Scientist: The target is the SH3b domain-containing protein from Kurthia, and its sequence is: MKKKLIIGTALTVIVALIAAKRKKQVNQIFYLAKDAPYYDAVKGARQGTLPAVVDGVHQQVVVAQFINEKWVCLTDGRYMKLSYLQVNIDGVSELMAKEDVVIFEEPYQTSKKIGTLSFGSRVEVVEDGGEWTKIHWHNTWRCIEGYVMTAYMKY
The binder is a nanobody, numbered sequentially along the chain like the target, and it starts as: QVQLQESGGGSVQAGGSLRLSCVASGSVSRIILTDWYRQAPGKQRELVAGIFKPGDTFYGDFVKGRFTISRDNAKNTVYLQMDSLKPEDTAVYYCAALVPGRGGSFPEYWGHGTQVTVSS

A model of the two together, with the target as the first chain:
Amino acid sequence: MKKKLIIGTALTVIVALIAAKRKKQVNQIFYLAKDAPYYDAVKGARQGTLPAVVDGVHQQVVVAQFINEKWVCLTDGRYMKLSYLQVNIDGVSELMAKEDVVIFEEPYQTSKKIGTLSFGSRVEVVEDGGEWTKIHWHNTWRCIEGYVMTAYMKY
Amino acid sequence: QVQLQESGGGSVQAGGSLRLSCVASGSVSRIILTDWYRQAPGKQRELVAGIFKPGDTFYGDFVKGRFTISRDNAKNTVYLQMDSLKPEDTAVYYCAALVPGRGGSFPEYWGHGTQVTVSS
């Protein structure tokens, strides 16, 4: 007695194992190169468009997985074409954390803590303010805009 | 994980001094900021002072000049020296340690608190 389900399950497991090697969580950050449509699945229904720039700040997304040469899945479950992503944007300044750094909501140490940067993390500079630098940081789980002590950063 | 234990609280007359201690154990090398907070009955918890891993310190506005935060790395202990105490400083004092977490999160570990009472 052979069920199509048994054969289909075995093939699905083989496909899943191949996809699992491709499904490793990459959690890689990209800038939007241009306003980017997003979808509910590969070649699925268009759900909306993310702007590449909001209030002068270049927007980023976090890619969870490269599906194929044309499609990615974002960490929030949305699907997007890879052609709308890029690694860098001309004219964007970056700093690197030379310490483990606390990110604050306002430019003073008693303000609300909103995140952390590990040593070696790179961030976009939004406003260079002397003692405090306003930064834009994306990681696997968060998009954070806030202030870091400039003394803990380097170019 | 990090465990914190406060000590050094007690009763003192106005104008007196106390030194609070916060001893850390566990993954203490991961701590990047240690804070002292206080909470008086019926009030919100408020930040008193903090010390970053590199050694930078800061204080809440109400404290300036009266309290001093310091650290002894050999003992994994952060101190709060409280001088010129006022009845308004009466509260439970807590230490908290901030550790960097996944995705830029910042789990905080708290001690159980130590009571400070300042009499007129």
Every structure and every outcome discussed here is computed; none of it has been measured.

Scientist: The first variant carries two mutations in CDR3, G104L and S105M. What happens to the parent sequence with both in place?

Colleague: Computed binding goes down, so the parent sequence stays as it was. In the parent, the backbones of Gly104 and Ser105 both hydrogen-bond to the target's Thr116. With Leu104 and Met105 the model finds no reliable placement for either side chain. Perhaps two bulky side chains are hard to fit where the loop's backbone runs so close to the target, but the pair can't be separated here.

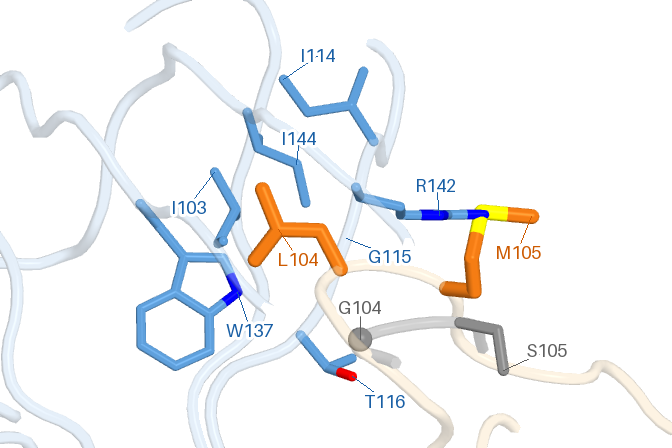
Close-up of G104L and S105M laid onto the earlier pose, with old side chains in gray, new ones in orange, and target residues Ile114, Gly115, Thr116 and Arg142 among those in blue. Each close-up shows one of several predicted models, with close polar atoms joined by dashes; the text counts only contacts that most of the models share.

Scientist: Next is R102M, also in CDR3. What does swapping that arginine for methionine do?

Colleague: The modelled interface improves, and R102M is carried forward. Arg102 makes only a marginal contact with the target's Trp141, and Met102 makes no lasting contact at all. Elsewhere, the binder's Pro100 now packs against the target's Asp100. One possible reading is that a charged side chain with no partner was earning little here, though the contacts don't fully explain the gain.

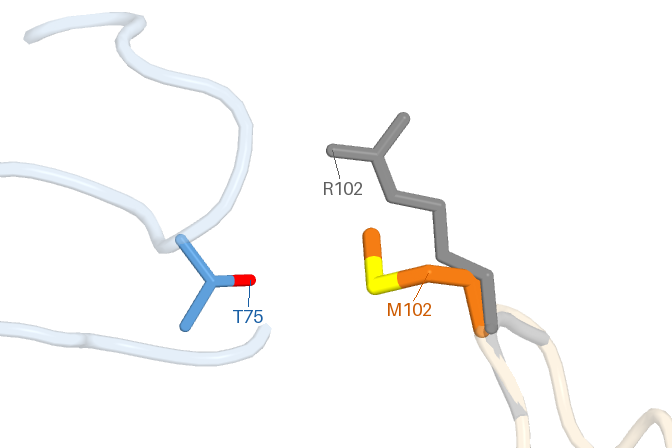
Close-up of R102M, with the old binder laid onto the new pose and the target's Thr75 drawn.

Scientist: With Met102 in the parent sequence, the following variant pairs I32L in CDR1 with S105D in CDR3. How does it fare?

Colleague: It is expected to be a weaker binder, and neither mutation is kept. Leu32 still packs on the target's Asp100 and Val102, and reaches Thr116 as well. Asp105 keeps the backbone hydrogen bond to Thr116 and adds a salt bridge with the target's Arg142. On paper nothing is lost, so the contacts don't account for the drop, and the pair doesn't reveal which mutation is responsible.

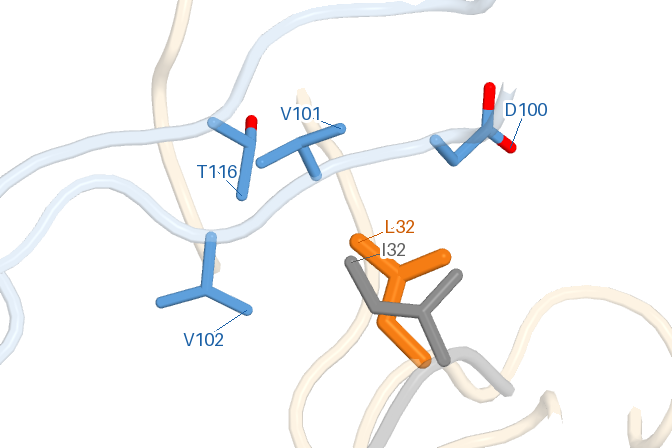
Close-up of the I32L side of this variant, with target residues Asp100, Val101, Val102 and Thr116.

Scientist: G103R puts a long, positively charged side chain on a CDR3 glycine. What is the result?

Colleague: The modelled interaction gets weaker, and Gly103 stays. In the parent sequence its backbone hydrogen-bonds to the target's Arg142. Arg103 has no dependable position in the model. A likely factor is charge: another arginine next to Arg142 would tend to be repelled.

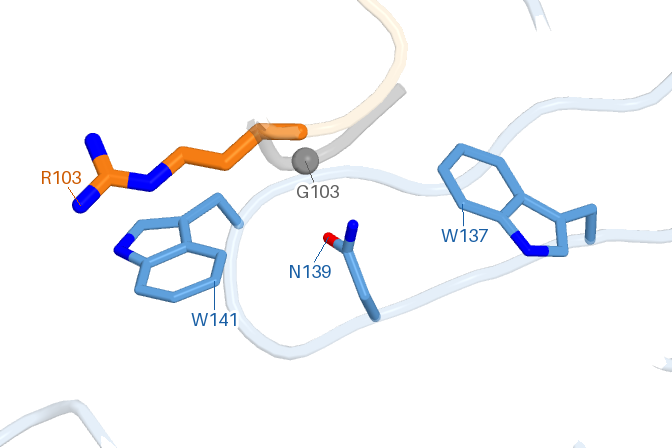
Close-up of G103R, with target residues Trp137, Asn139 and Trp141.

Scientist: In CDR2, F52Q trades an aromatic ring for a polar amide. What does the prediction say?

Colleague: Computed binding drops, and the parent sequence is unchanged. Phe52 packs against a broad patch of the target: Val102, Phe104, Gln109, Met149 and Tyr152. Gln52 can't be placed with any certainty. The probable reason is that glutamine, being polar, is a poor substitute for a large greasy ring on a mostly hydrophobic patch.

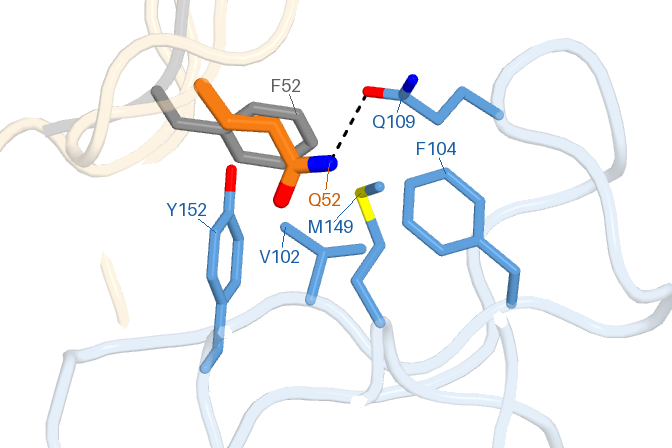
Close-up of F52Q, with target residues Val102, Phe104, Gln109, Met149 and Tyr152.

Scientist: Back to CDR3, this time with position 104 changed alone: G104Y. Does a tyrosine work there?

Colleague: It is predicted to be a weaker binder, so Gly104 remains. The glycine has no side chain, and its contribution is a set of backbone hydrogen bonds to the target's Thr116. The model doesn't settle on a pose for Tyr104. As with the leucine tried earlier, bulk at this position may disturb that close backbone pairing.

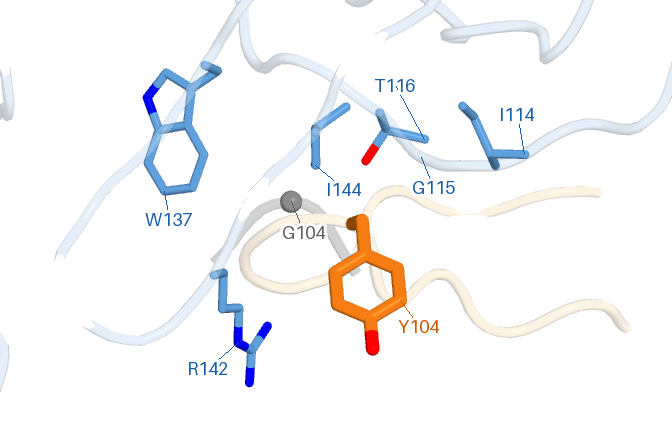
Close-up of G104Y, with target residues Ile114, Gly115, Thr116, Trp137, Arg142 and Ile144.

Scientist: I32H revisits the CDR1 isoleucine, now as a single mutation. What does histidine do?

Colleague: The modelled interface deteriorates badly, and Ile32 is retained. The isoleucine packs on the target's Asp100 and Val102. His32 has no trustworthy placement, so its own contacts can't be read. Histidine is much more polar than isoleucine, which probably suits the contact with Val102 poorly.

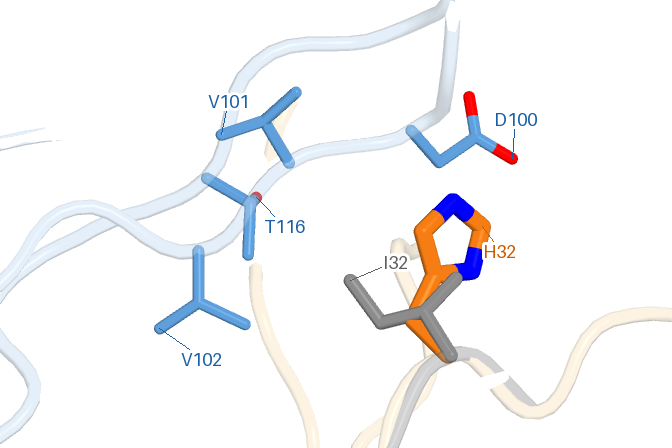
Close-up of I32H laid onto the earlier pose, with target residues Asp100, Val101, Val102 and Thr116.

Scientist: What about P100M, which replaces a rigid CDR3 residue with a flexible one?

Colleague: Computed binding falls sharply, and the proline stays. The binder's Pro100 packs on the target's Asp100 and Thr116, whereas Met100 isn't placed convincingly. Since methionine is also hydrophobic, the loss may have more to do with proline's stiffness, which helps hold a loop in shape.

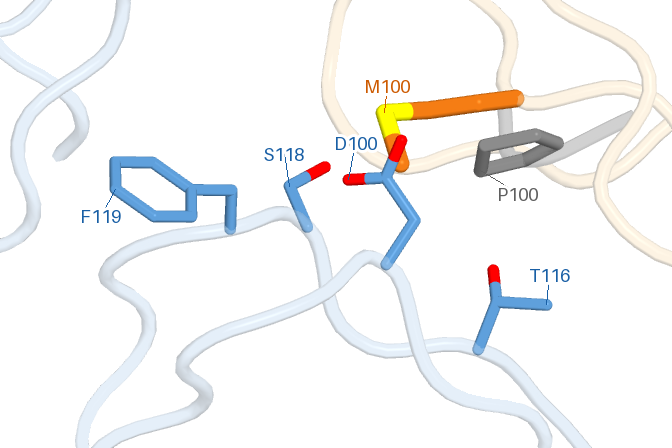
Close-up of P100M laid onto the earlier pose, with target residues Asp100, Thr116, Ser118 and Phe119.

Scientist: Position 32 again, with I32K. The target's Asp100 is nearby, so does a positive charge help?

Colleague: No, the modelled interaction becomes far weaker, and the parent sequence keeps Ile32. Its packing on Asp100 and Val102 is what the lysine replaces, and the model shows no clear position for Lys32, let alone a salt bridge. Any attraction to Asp100 apparently doesn't repay the loss of a compact greasy side chain.

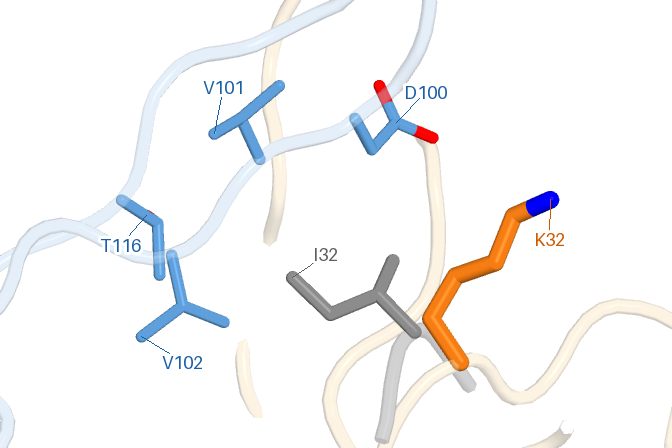
Close-up of I32K, with target residues Asp100, Val101, Val102 and Thr116.

Scientist: D35E, in CDR1, keeps the negative charge and lengthens the side chain by one carbon. What changes?

Colleague: The variant is expected to be a stronger binder, and D35E joins the parent sequence. Asp35 forms a salt bridge with the target's Lys113, and Glu35 forms the same one. The binder's Phe106 also gains packing on Thr116. The extra length may let the acid sit more comfortably against the lysine, but the contact list shows only a small difference.

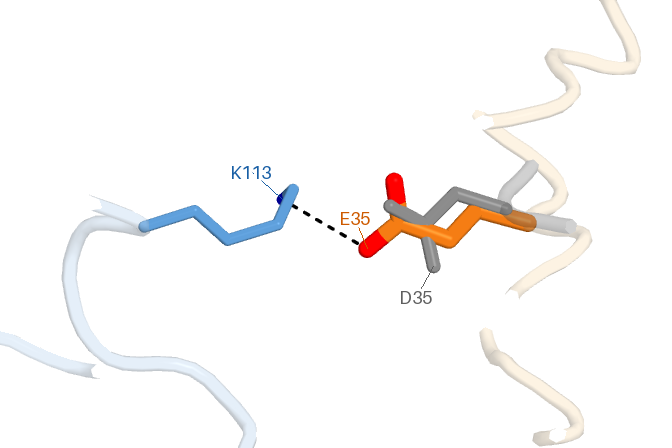
Close-up of D35E, with the target's Lys113.

Scientist: On the parent sequence with Glu35, I32Y tests an aromatic ring in CDR1. How does it do?

Colleague: Computed binding goes down by a wide margin, and Ile32 stays put. It was packing on the target's Asp100 and Val102, and Tyr32 has no settled pose to compare with that. Tyrosine is larger and flatter than isoleucine, so size is a plausible problem in this spot.

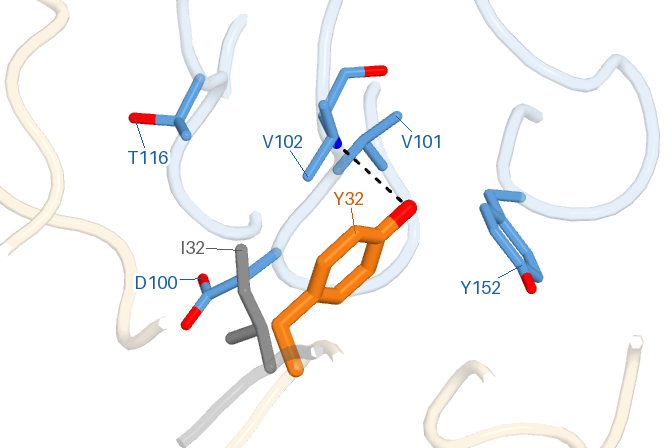
Close-up of I32Y, with target residues Asp100, Val101, Val102, Thr116 and Tyr152.

Scientist: Now S105D returns, this time paired with P107T, also in CDR3. What does that combination give?

Colleague: The modelled interface gets better, and both mutations are carried forward. Position 105 keeps its backbone hydrogen bond to the target's Thr116, while the Asp105 side chain packs on Arg142 and forms a salt bridge with it. Position 107 has no steady contact before or after, and Asp56 loses its packing on Met149. Opposite charges meeting at Arg142 probably help, but the two mutations were made together, so the credit can't be assigned.

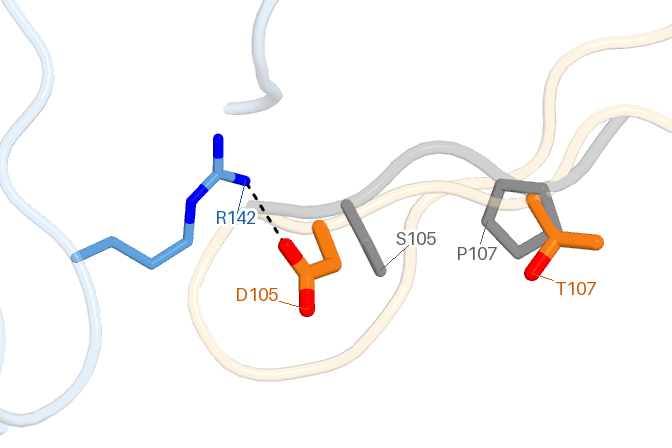
Close-up of the S105D and P107T variant, with the target's Arg142.

Scientist: Two acids are replaced at once in the next variant, D56F in CDR2 and D105F in CDR3. What is the effect?

Colleague: It is predicted to be a much weaker binder, and both aspartates stay. Asp56 hydrogen-bonds to the target's Tyr152 and packs on it, and Asp105 holds the salt bridge with Arg142. Neither phenylalanine is placed reliably. Phenylalanine can supply neither the charge nor the side-chain hydrogen bond, which may explain the fall, though not how it divides between the two positions.

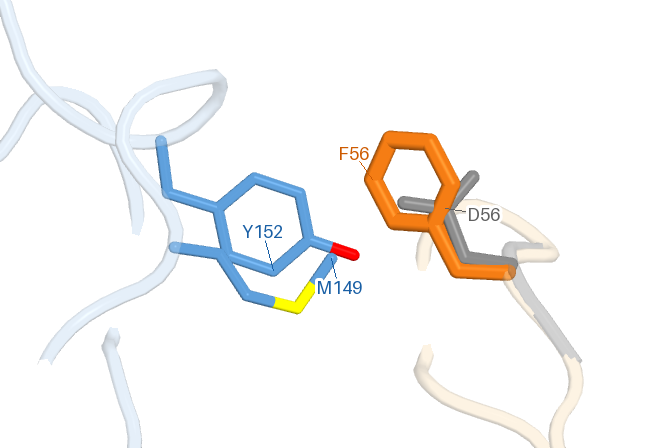
Close-up of D56F, from the variant with D105F, laid onto the earlier pose, with target residues Met149 and Tyr152.

Scientist: G101A is about the smallest change available in CDR3. Does it register?

Colleague: Computed binding is essentially unchanged, so the parent sequence keeps Gly101. The glycine only grazes the target's Thr116, and Ala101 makes no lasting contact. With so little interaction to begin with, a single added methyl group seems to matter little.

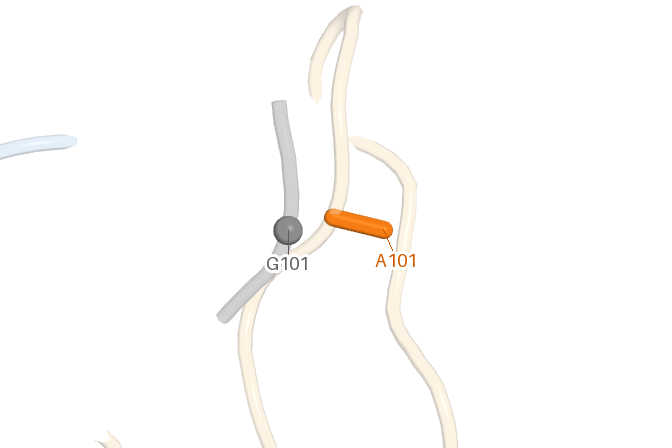
Close-up of G101A, where no target residue is close enough to be drawn.

Scientist: F106L swaps the CDR3 phenylalanine for a smaller hydrophobic residue. Is that enough?

Colleague: The modelled interaction gets weaker, and Phe106 is kept. The ring packs on the target's Lys113, Ile114, Gly115 and Thr116. Leu106 still touches the first three but no longer reaches Thr116. The likely cause is that leucine is smaller and lacks the flat aromatic face, so it covers less of this strand.

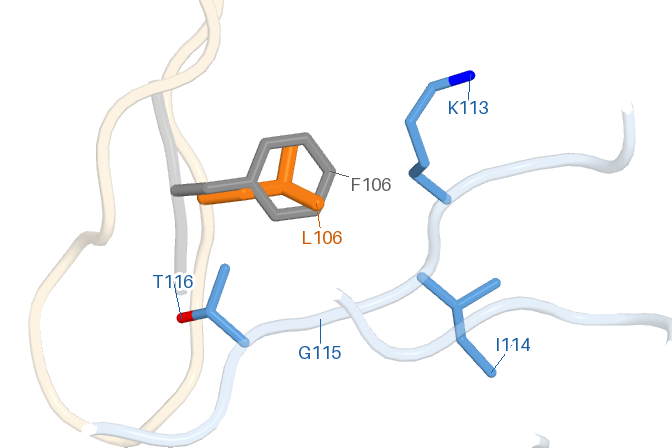
Close-up of F106L, with target residues Lys113, Ile114, Gly115 and Thr116.

Scientist: And P54F, which puts a large ring in CDR2 in place of proline?

Colleague: The modelled interface deteriorates, and Pro54 stays. Phe54 packs on the target's Glu99 and Tyr152, just as the proline did, but the neighbouring Phe52 loses its own contact with Tyr152. Perhaps the bulkier ring crowds Phe52 away; the contacts at position 54 itself don't explain the drop.

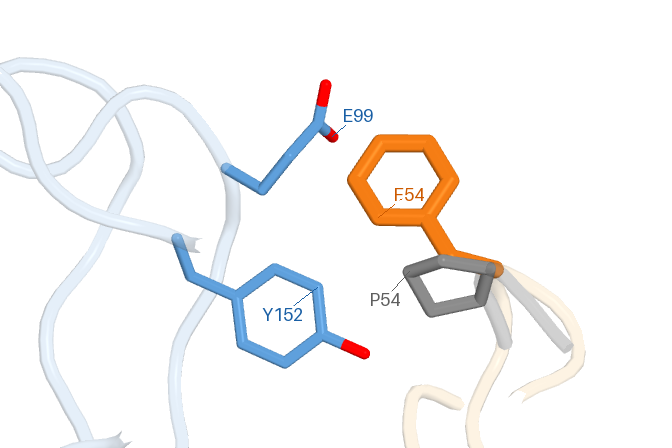
Close-up of P54F, with target residues Glu99 and Tyr152.

Scientist: Which sequence is the overall best, then, and how does it compare with the start?

Colleague: It is the parent sequence as it now stands, with D35E, R102M, S105D and P107T. It is predicted to be a far stronger binder than the starting nanobody, with moderate confidence in the modelled interface. The sequence is: QVQLQESGGGSVQAGGSLRLSCVASGSVSRIILTEWYRQAPGKQRELVAGIFKPGDTFYGDFVKGRFTISRDNAKNTVYLQMDSLKPEDTAVYYCAALVPGMGGDFTEYWGHGTQVTVSS

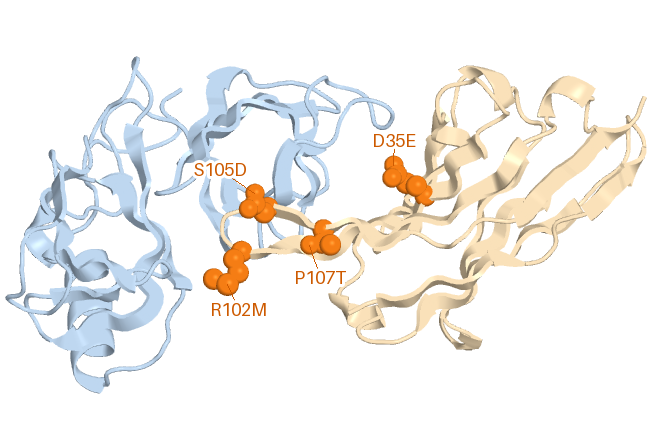
The whole final complex, with the target in pale blue, the binder in pale orange, and the side chains that differ from the start as orange spheres.

Scientist: What does this target want from a binder?

Colleague: The predictions favor greasy side chains in two places. Phe52 covers the patch around Phe104, Gln109, Met149 and Tyr152, where a polar glutamine does worse, and Phe106 lies along Lys113 to Thr116, where leucine falls short. Ile32 also looks hard to replace: histidine, lysine and tyrosine are all far worse, while leucine was tested only alongside another mutation.

They also favor acids facing the target's basic residues. Glu35 opposite Lys113 is the clearest case, preferred over aspartate. Asp105 opposite Arg142 is promising but less certain, because it fell short beside I32L and did well beside P107T. Asp56 appears useful against Tyr152, though it was only tested together with position 105.

In CDR3, the predictions favor keeping Gly103 and Gly104, whose backbones bond to the target, and avoiding arginine at the first and bulky residues at the second. Pro100 and Pro54 are better left as prolines. Position 101 tolerates alanine, and position 102 prefers methionine to an arginine without a firm partner.